# Tuning a nanobody against a bacterial YybH family protein

Target, a YybH family protein: MKEPLEGLSLYFQKRHVFIAAFCWIFINPVSAENILAQSSEQQIRAVREASNAALKALDEEANSEFLTDDVLITTGNGTLISGKDKLRDYIADASDAQPMYWVRTPDEIIVNDVRGLAWEAGVWHGYHADDINGETSVFHGNYAAQWIRKSGEWKIQSQLFVTLN

Starting nanobody: QVQLVESGGGLVQSGDSLRLSCTASGRSIGDLLLGWYRQAPGKRRELVADISSGGSTNYADSVKGRFTISRDNTKDTVYLQMNSLKPEDTAVYYCNAVDPDRMVSYWGKGTQVTVSS

Structure prediction before any mutation:
């Protein structure tokens, strides 16, 4: 049988394993935080993707979290909407209809980090919510948005849409 | 509340023509995308034709050159002229109106078109 020194050598092995695991954990958390720290553009793209996912899920409440309370919206037919409450009322006016969703795809995002403001412009496509006509869009157009950073979070302060076809 | 009512379906022979009509009530349709969809037994509902508020048209490949969509906003009505009908055109035809601003659509109850060989 090995002496008590073998037990001490095992403690050294466990300490080296812990040091290696600590270095792996330290490298991963620090590298992820520093390397995976998203630019403001990447953060805005992530919020846009979350907004698109909420709309596809028909989750109006989840999508409203990405808007400022005083959001300004110009709809694709030129209607002006001021604030989340009026947006909710505008949408609710079609309670006997079948829901649809849309996907906004940014072509460009331009950030002013000092002012906490950003410009987004891109295209949008509208879809039936069911598996109608496959995943072929029904409507499309252009959009632009202004983003604002509040309390460390990027939110949509205004959007305008033009329905093109 | 928007209500869509289709008419003009029926049983016809291969090569015949039919005209479908869909009349909307409850709101003006001038700002809406209007369309015809169809569903054959065991198949998903598919686009046949649509027409934008500006009059631009789109057709499924299977009906191009045979079907014509049109709209009359003064009558709140959309039409589908179906020429040279084939047995594969047999389906329930649905009227659809899309409001992209509210992200909703409205459907009629459908009208049966049956084309015998």
């Amino acid at each position: 049988m090995k002496e008590p020194l073998e037990g001490l050598s095992l403690y050294f092995q466990k300490r080296h394993v812990f040091i290696a695991a600590f270095c792996w954990i330290f490298i991963n958390p620090v590298s992820a935080e520093n390397i995976l720290a998203q630019s403001s553009e990447q953060q805005i793209r992530a919020v846009r993707e979350a907004s698109n996912a909420a709309l596809k899920a028909l989750d109006e409440e989840a999508n409203s979290e990405f808007l400022t309370d005083d959001v300004l919206i110009t709809t694709g037919n030129g209607t002006l909407i001021s604030g989340k409450d009026k947006l909710r009322d505008y949408i609710a006016d079609a309670s006997d209809a079948q829901p649809m969703y849309w996907v906004r795809t940014p072509d460009e995002i331009i950030v002013n980090d000092v002012r906490g403001l950003a410009w987004e412009a891109g295209v949008w496509h509208g879809y039936h919510a069911d598996d109608i006509n496959g995943e072929t869009s029904v409507f499309h157009g252009n959009y632009a948005a202004q983003w604002i950073r509040k309390s460390g979070e990027w939110k949509i302060q205004s959007q305008l849409f033009v329905t093109l076809n | 509340q928007v209500q869509l009512v289709e008419s003009g379906g029926g049983l016809v022979q291969s090569g015949d023509s039919l005209r479908l009509s869909c009349t909307a009530s409850g709101r003006s349709i001038g700002d809406l995308l209007l369309g015809w969809y169809r569903q054959a037994p065991g198949k998903r509902r598919e686009l046949v034709a649509d027409i934008s508020s500006g009059g631009s048209t789109n057709y499924a490949d299977s009906v191009k050159g045979r079907f014509t969509i049109s709209r009359d906003n003064t009558k709140d009505t959309v039409y589908l002229q179906m020429n040279s009908l084939k047995p594969e055109d047999t389906a329930v035809y649905y009227c659809n109106a899309v409001d992209p601003d509210r992200m909703v659509s409205y459907w009629g109850k459908g009208t049966q078109v049956t084309v015998s060989s």

The site centres on the target's strand residues M100, W102, V138 and F139, with helical Y90 and A94 and a loop bearing H128, I132 and N133. The nanobody's third binding loop, CDR3, pairs its backbone with target Q98 and M100, while its framework meets the H128 loop.

Numbering is sequential along each chain and follows no antibody scheme. Every structure and binding outcome here is computed, with nothing measured in a laboratory. Each variant adds a nanobody mutation to the working design, the best so far, and is compared with it.

## 1. M103->F

What happens when M103->F puts an aromatic ring in the middle of CDR3?

Prediction: The variant is expected to bind more tightly and becomes the working design. Both residues form a backbone hydrogen bond with target M100 and touch W102, but phenylalanine trades packing against target M100 and Y101 for W124 and F139. Its ring probably suits these aromatic neighbours, although nanobody L33 loses contact with target F139.

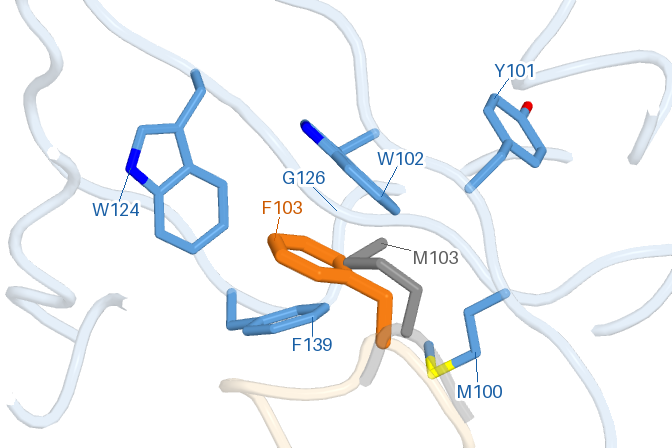
M103->F, with the old side chain gray, the new one orange, and target residues including M100, W102, W124 and F139 blue. These views use one predicted model apiece and draw its polar contacts as dashes; the text follows the consensus of the predictions, so the two can differ.

## 2. N96->H

How does N96->H, at the base of CDR3, affect binding?

Prediction: Modelled binding is far weaker, so N96 stays. Asparagine only grazes target H128, and with histidine the nanobody cannot be placed reliably. The ring may need more room than this position offers.

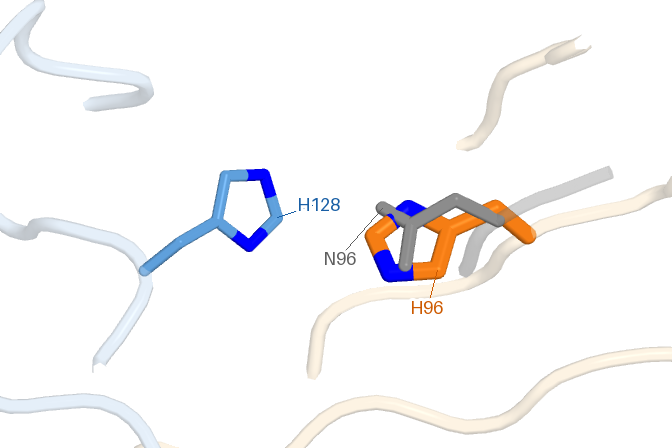
N96->H beside target H128.

## 3. P100->K

What follows when P100->K replaces a rigid CDR3 residue with a flexible, charged one?

Prediction: Expected binding is about the same, and P100 is retained. Lysine rests against target F139 and T163 as proline does, perhaps using the hydrocarbon part of its side chain. Nanobody L33 loses its packing with target V138.

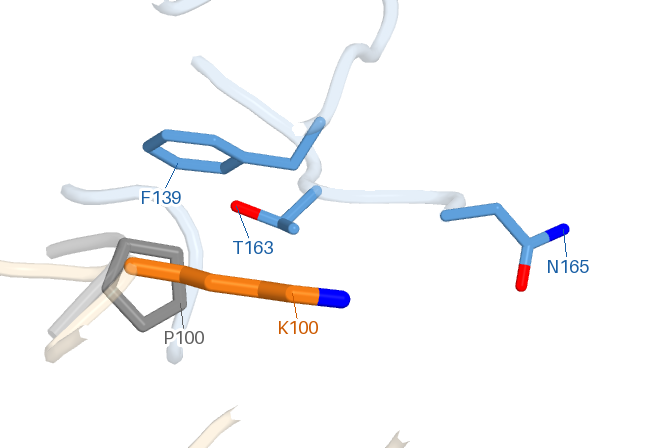
P100->K with target F139, T163 and N165.

## 4. V98->L

V98->L adds a carbon to a hydrophobic CDR3 side chain. Does it matter?

Prediction: This variant is predicted to bind far more weakly, and V98 remains. Valine lies against target M100 and F139, while leucine also reaches H128 and V138. Nanobody L33 and D101 gain packing with target F139 and Y90 respectively, but nanobody F103 loses F139. The extra bulk may disturb a close fit, which added contacts need not repay.

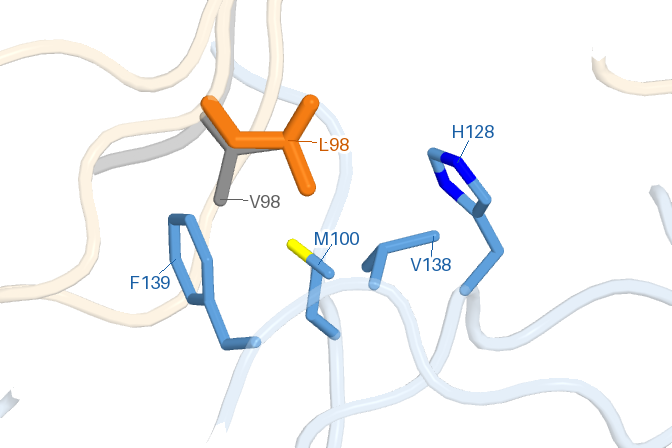
V98->L among target M100, H128, V138 and F139.

## 5. Y106->D

What does Y106->D do near the end of CDR3?

Prediction: Binding is computed to weaken, so Y106 is kept. Tyrosine covers target loop residues D96 and A97, whereas aspartate only brushes A97. Lost surface and a negative charge near target D96 probably outweigh a new contact between nanobody Y37 and target N133.

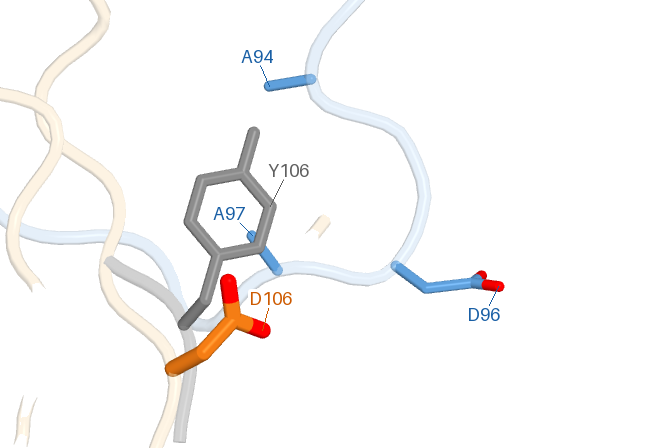
Y106->D near target A94, D96 and A97.

## 6. F103->P

How does CDR3 respond when F103->P constrains its backbone?

Prediction: Modelled binding is essentially unchanged, and F103 stays. Proline keeps the backbone bond to target M100 and sits against M100, Y101 and W102, giving up W124 and F139. In possible compensation, nanobody L33 reaches target F139, and the backbone of nanobody P100 hydrogen-bonds to target W102.

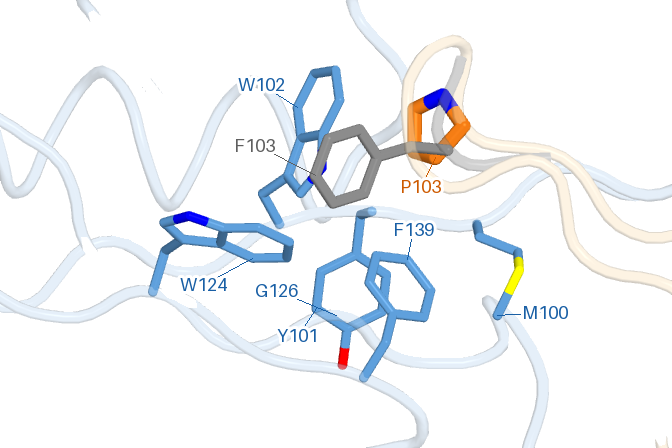
F103->P with target M100, Y101, W102, W124 and F139.

## 7. F103->Y

What if F103->Y instead adds a hydroxyl to the ring?

Prediction: The nanobody is expected to bind more weakly, so phenylalanine is retained. Tyrosine preserves the backbone bond to target M100 and contact with W102 but loses W124 and F139, while nanobody D101 gains packing with target Y90. The hydroxyl may sit poorly among the aromatic rings, and tyrosine lacks the alternative contacts that accompany proline.

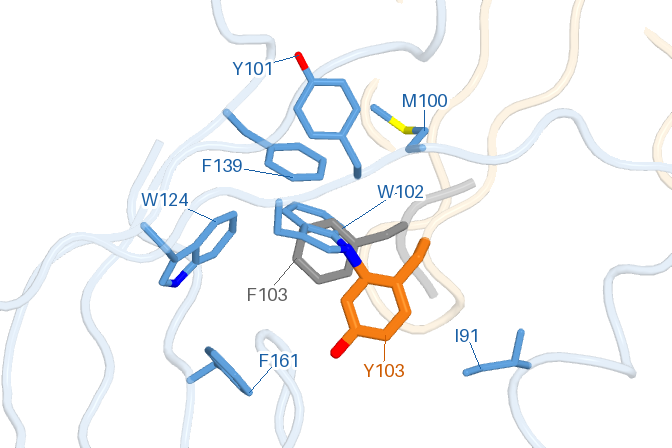
F103->Y amid target residues including M100, W102, W124 and F139.

## 8. D31->S

Does removing a CDR1 charge with D31->S make a difference?

Prediction: Computed binding hardly changes, and D31 remains. Aspartate skims target N77, and serine has no lasting contact, suggesting a peripheral position. Elsewhere, nanobody Y37 and R102 pick up target N133 and A94 respectively, while nanobody L33 loses target V138.

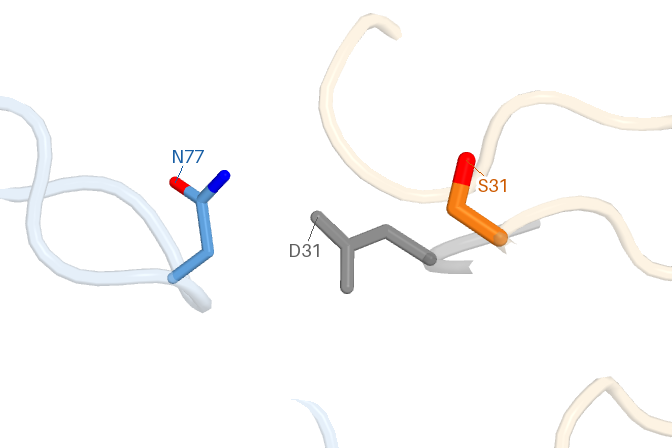
D31->S beside target N77.

## 9. S105->E

What comes of S105->E, which places a longer, acidic side chain in CDR3?

Prediction: Tighter binding is predicted, and E105 joins the working design. Glutamate keeps serine's backbone bond to target Q98 and its packing against M100. It also reaches target H128, lying against it and forming a hydrogen bond. That link plausibly explains the gain, even though nanobody W107 loses contact with target Q98.

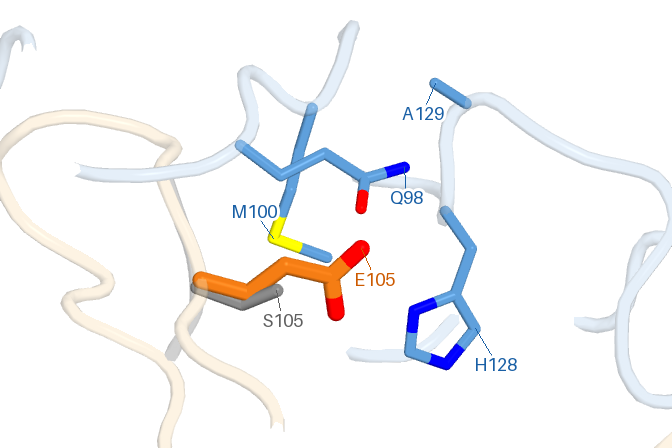
S105->E with target Q98, M100, H128 and A129.

## 10. R102->S

R102->S shortens a CDR3 residue facing the target's helix. What is the effect?

Prediction: The variant is modelled to bind far more weakly, so R102 stays. Arginine lies along target Y90 and A94 and hydrogen-bonds to the Y90 backbone. Serine keeps only the Y90 packing, and nanobody D101 loses its bond to the backbone of target G76. Arginine's reach probably helps anchor this stretch of the loop.

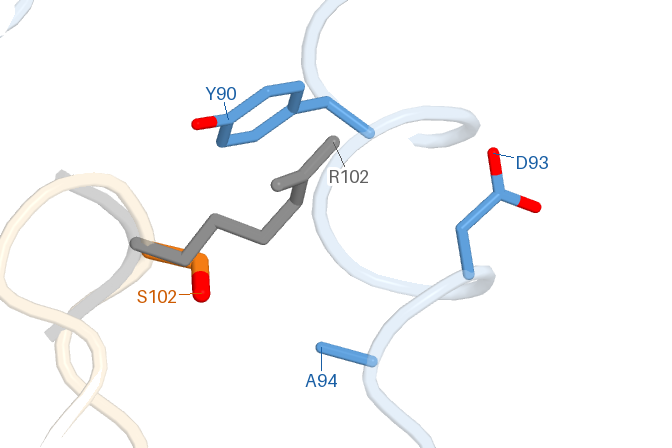
R102->S against target Y90, D93 and A94.

## 11. N96->E

How does an acid fare at the base of CDR3, with N96->E?

Prediction: Expected binding is weaker, and N96 is kept. Glutamate makes glancing contact with target V138 as well as H128, which does little to explain the loss. Since histidine and glutamate are both larger than asparagine, limited space is one possibility.

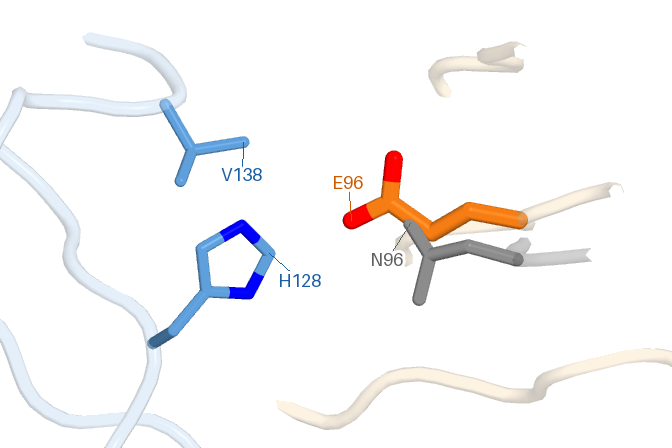
N96->E near target H128 and V138.

## 12. L33->P

What happens when L33->P introduces proline into CDR1?

Prediction: The nanobody is predicted to bind far more weakly, leaving L33 in place. Leucine lightly touches target V138 in the working design, whereas proline settles against F139. Nanobody W107 regains target Q98, but nanobody V2 and Y106 both lose contact with target D96. Proline lacks a backbone NH and restricts backbone shape, so it may alter how the whole nanobody sits.

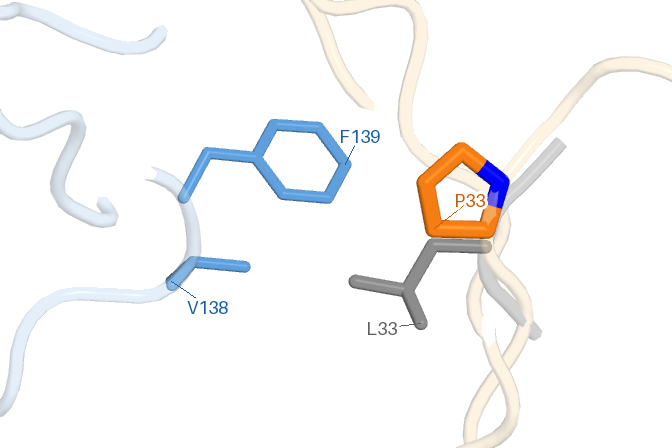
L33->P with target V138 and F139.

## 13. E105->F

E105->F exchanges the CDR3 acid for an aromatic ring. How does it compare?

Prediction: Computed binding is far weaker, so E105 remains. Glutamate engages target Q98, M100 and H128, but the phenylalanine variant yields no dependable arrangement to inspect. Its ring cannot make the hydrogen bond to target H128 and may be too bulky here.

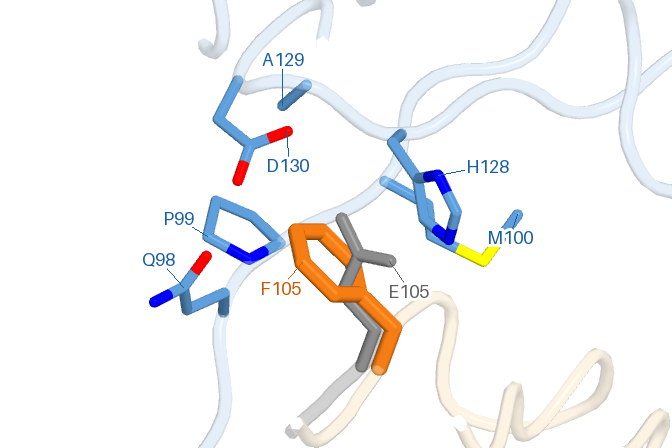
E105->F among target residues including Q98, M100 and H128.

## 14. V98->F

What does V98->F do where CDR3 meets the target's strands?

Prediction: Far weaker binding is expected, and V98 is retained. Valine nestles against target M100 and F139, while phenylalanine leaves the complex uncertain. Together with the leucine variant, this suggests a space sized for a small side chain.

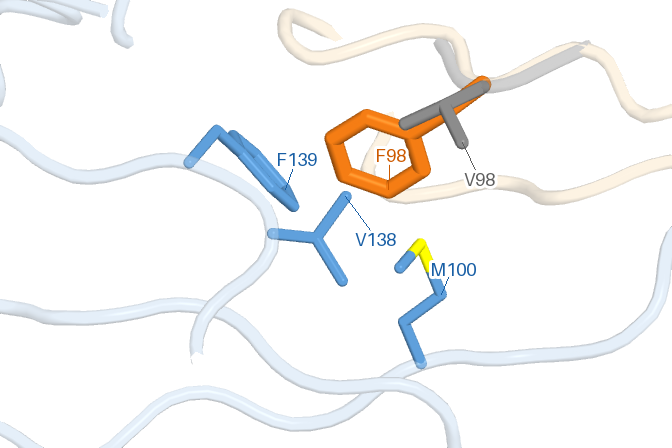
V98->F overlaid on the working design's pose, with target M100, V138 and F139.

## 15. R102->D

What results from reversing a CDR3 charge with R102->D?

Prediction: This variant is predicted to bind far more weakly, so arginine stays. No reliable placement emerges to compare with arginine's contacts at target Y90 and A94. Like serine, aspartate is probably too short to replace them, and nearby target D93 may also repel it.

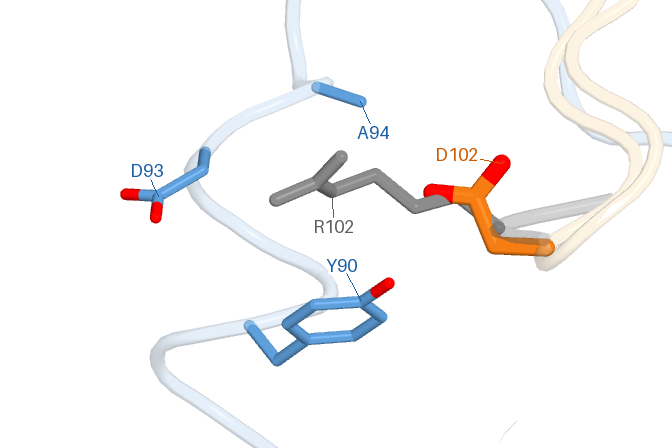
R102->D overlaid on the working design's pose, with target Y90, D93 and A94.

## 16. S52->F

How does enlarging a CDR2 residue with S52->F change things?

Prediction: The nanobody is expected to bind more tightly, and F52 enters the working design. Serine has no persistent target contact, whereas phenylalanine rests against the target's terminal N165. Nanobody S56 also gains a hydrogen bond to that residue, so the benefit probably comes from extending the interface.

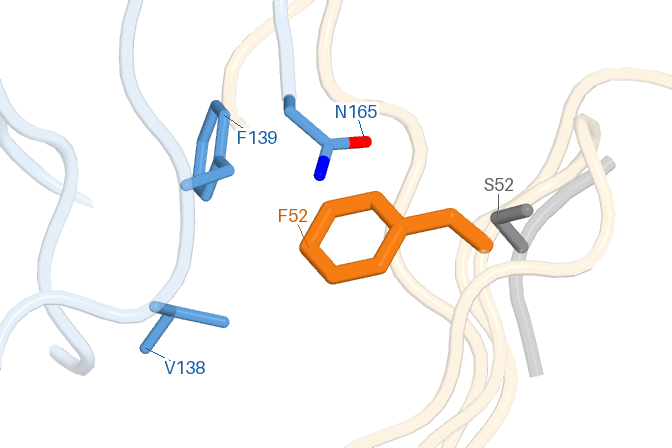
S52->F with target V138, F139 and N165.

## The resulting design

The best design combines S52->F/M103->F/S105->E. Its interface is modelled with confidence, and it is predicted to bind far more tightly than the starting nanobody.

Final nanobody: QVQLVESGGGLVQSGDSLRLSCTASGRSIGDLLLGWYRQAPGKRRELVADIFSGGSTNYADSVKGRFTISRDNTKDTVYLQMNSLKPEDTAVYYCNAVDPDRFVEYWGKGTQVTVSS

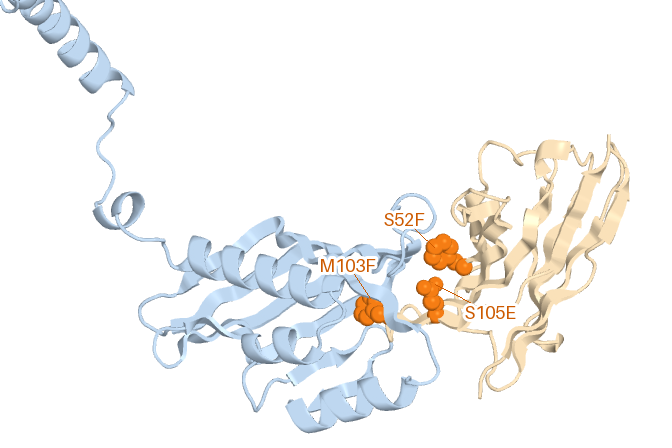
The final complex, with the target pale blue, the nanobody pale orange and the mutated side chains as orange spheres.

## What this target wants from a binder

The predictions favor a CDR3 that pairs its backbone with target Q98 and M100, supported by framework Y37, R45, L47 and W107 along the target's H128 loop. Within CDR3, they favor a small hydrophobic V98 against target M100 and F139, a long hydrogen-bond donor at 102 reaching target Y90, glutamate at 105 bonding to target H128, and tyrosine at 106 over target D96 and A97. Phenylalanine at 103 suits the target's aromatic patch, though proline does about as well through different contacts. In CDR2, phenylalanine at 52 extends the interface to target N165.

Nanobody positions 31 and 100 tolerate the mutations tried. The predictions argue against larger residues at 96 or 98, short ones at 102, proline at 33, tyrosine at 103, phenylalanine at 105 and aspartate at 106.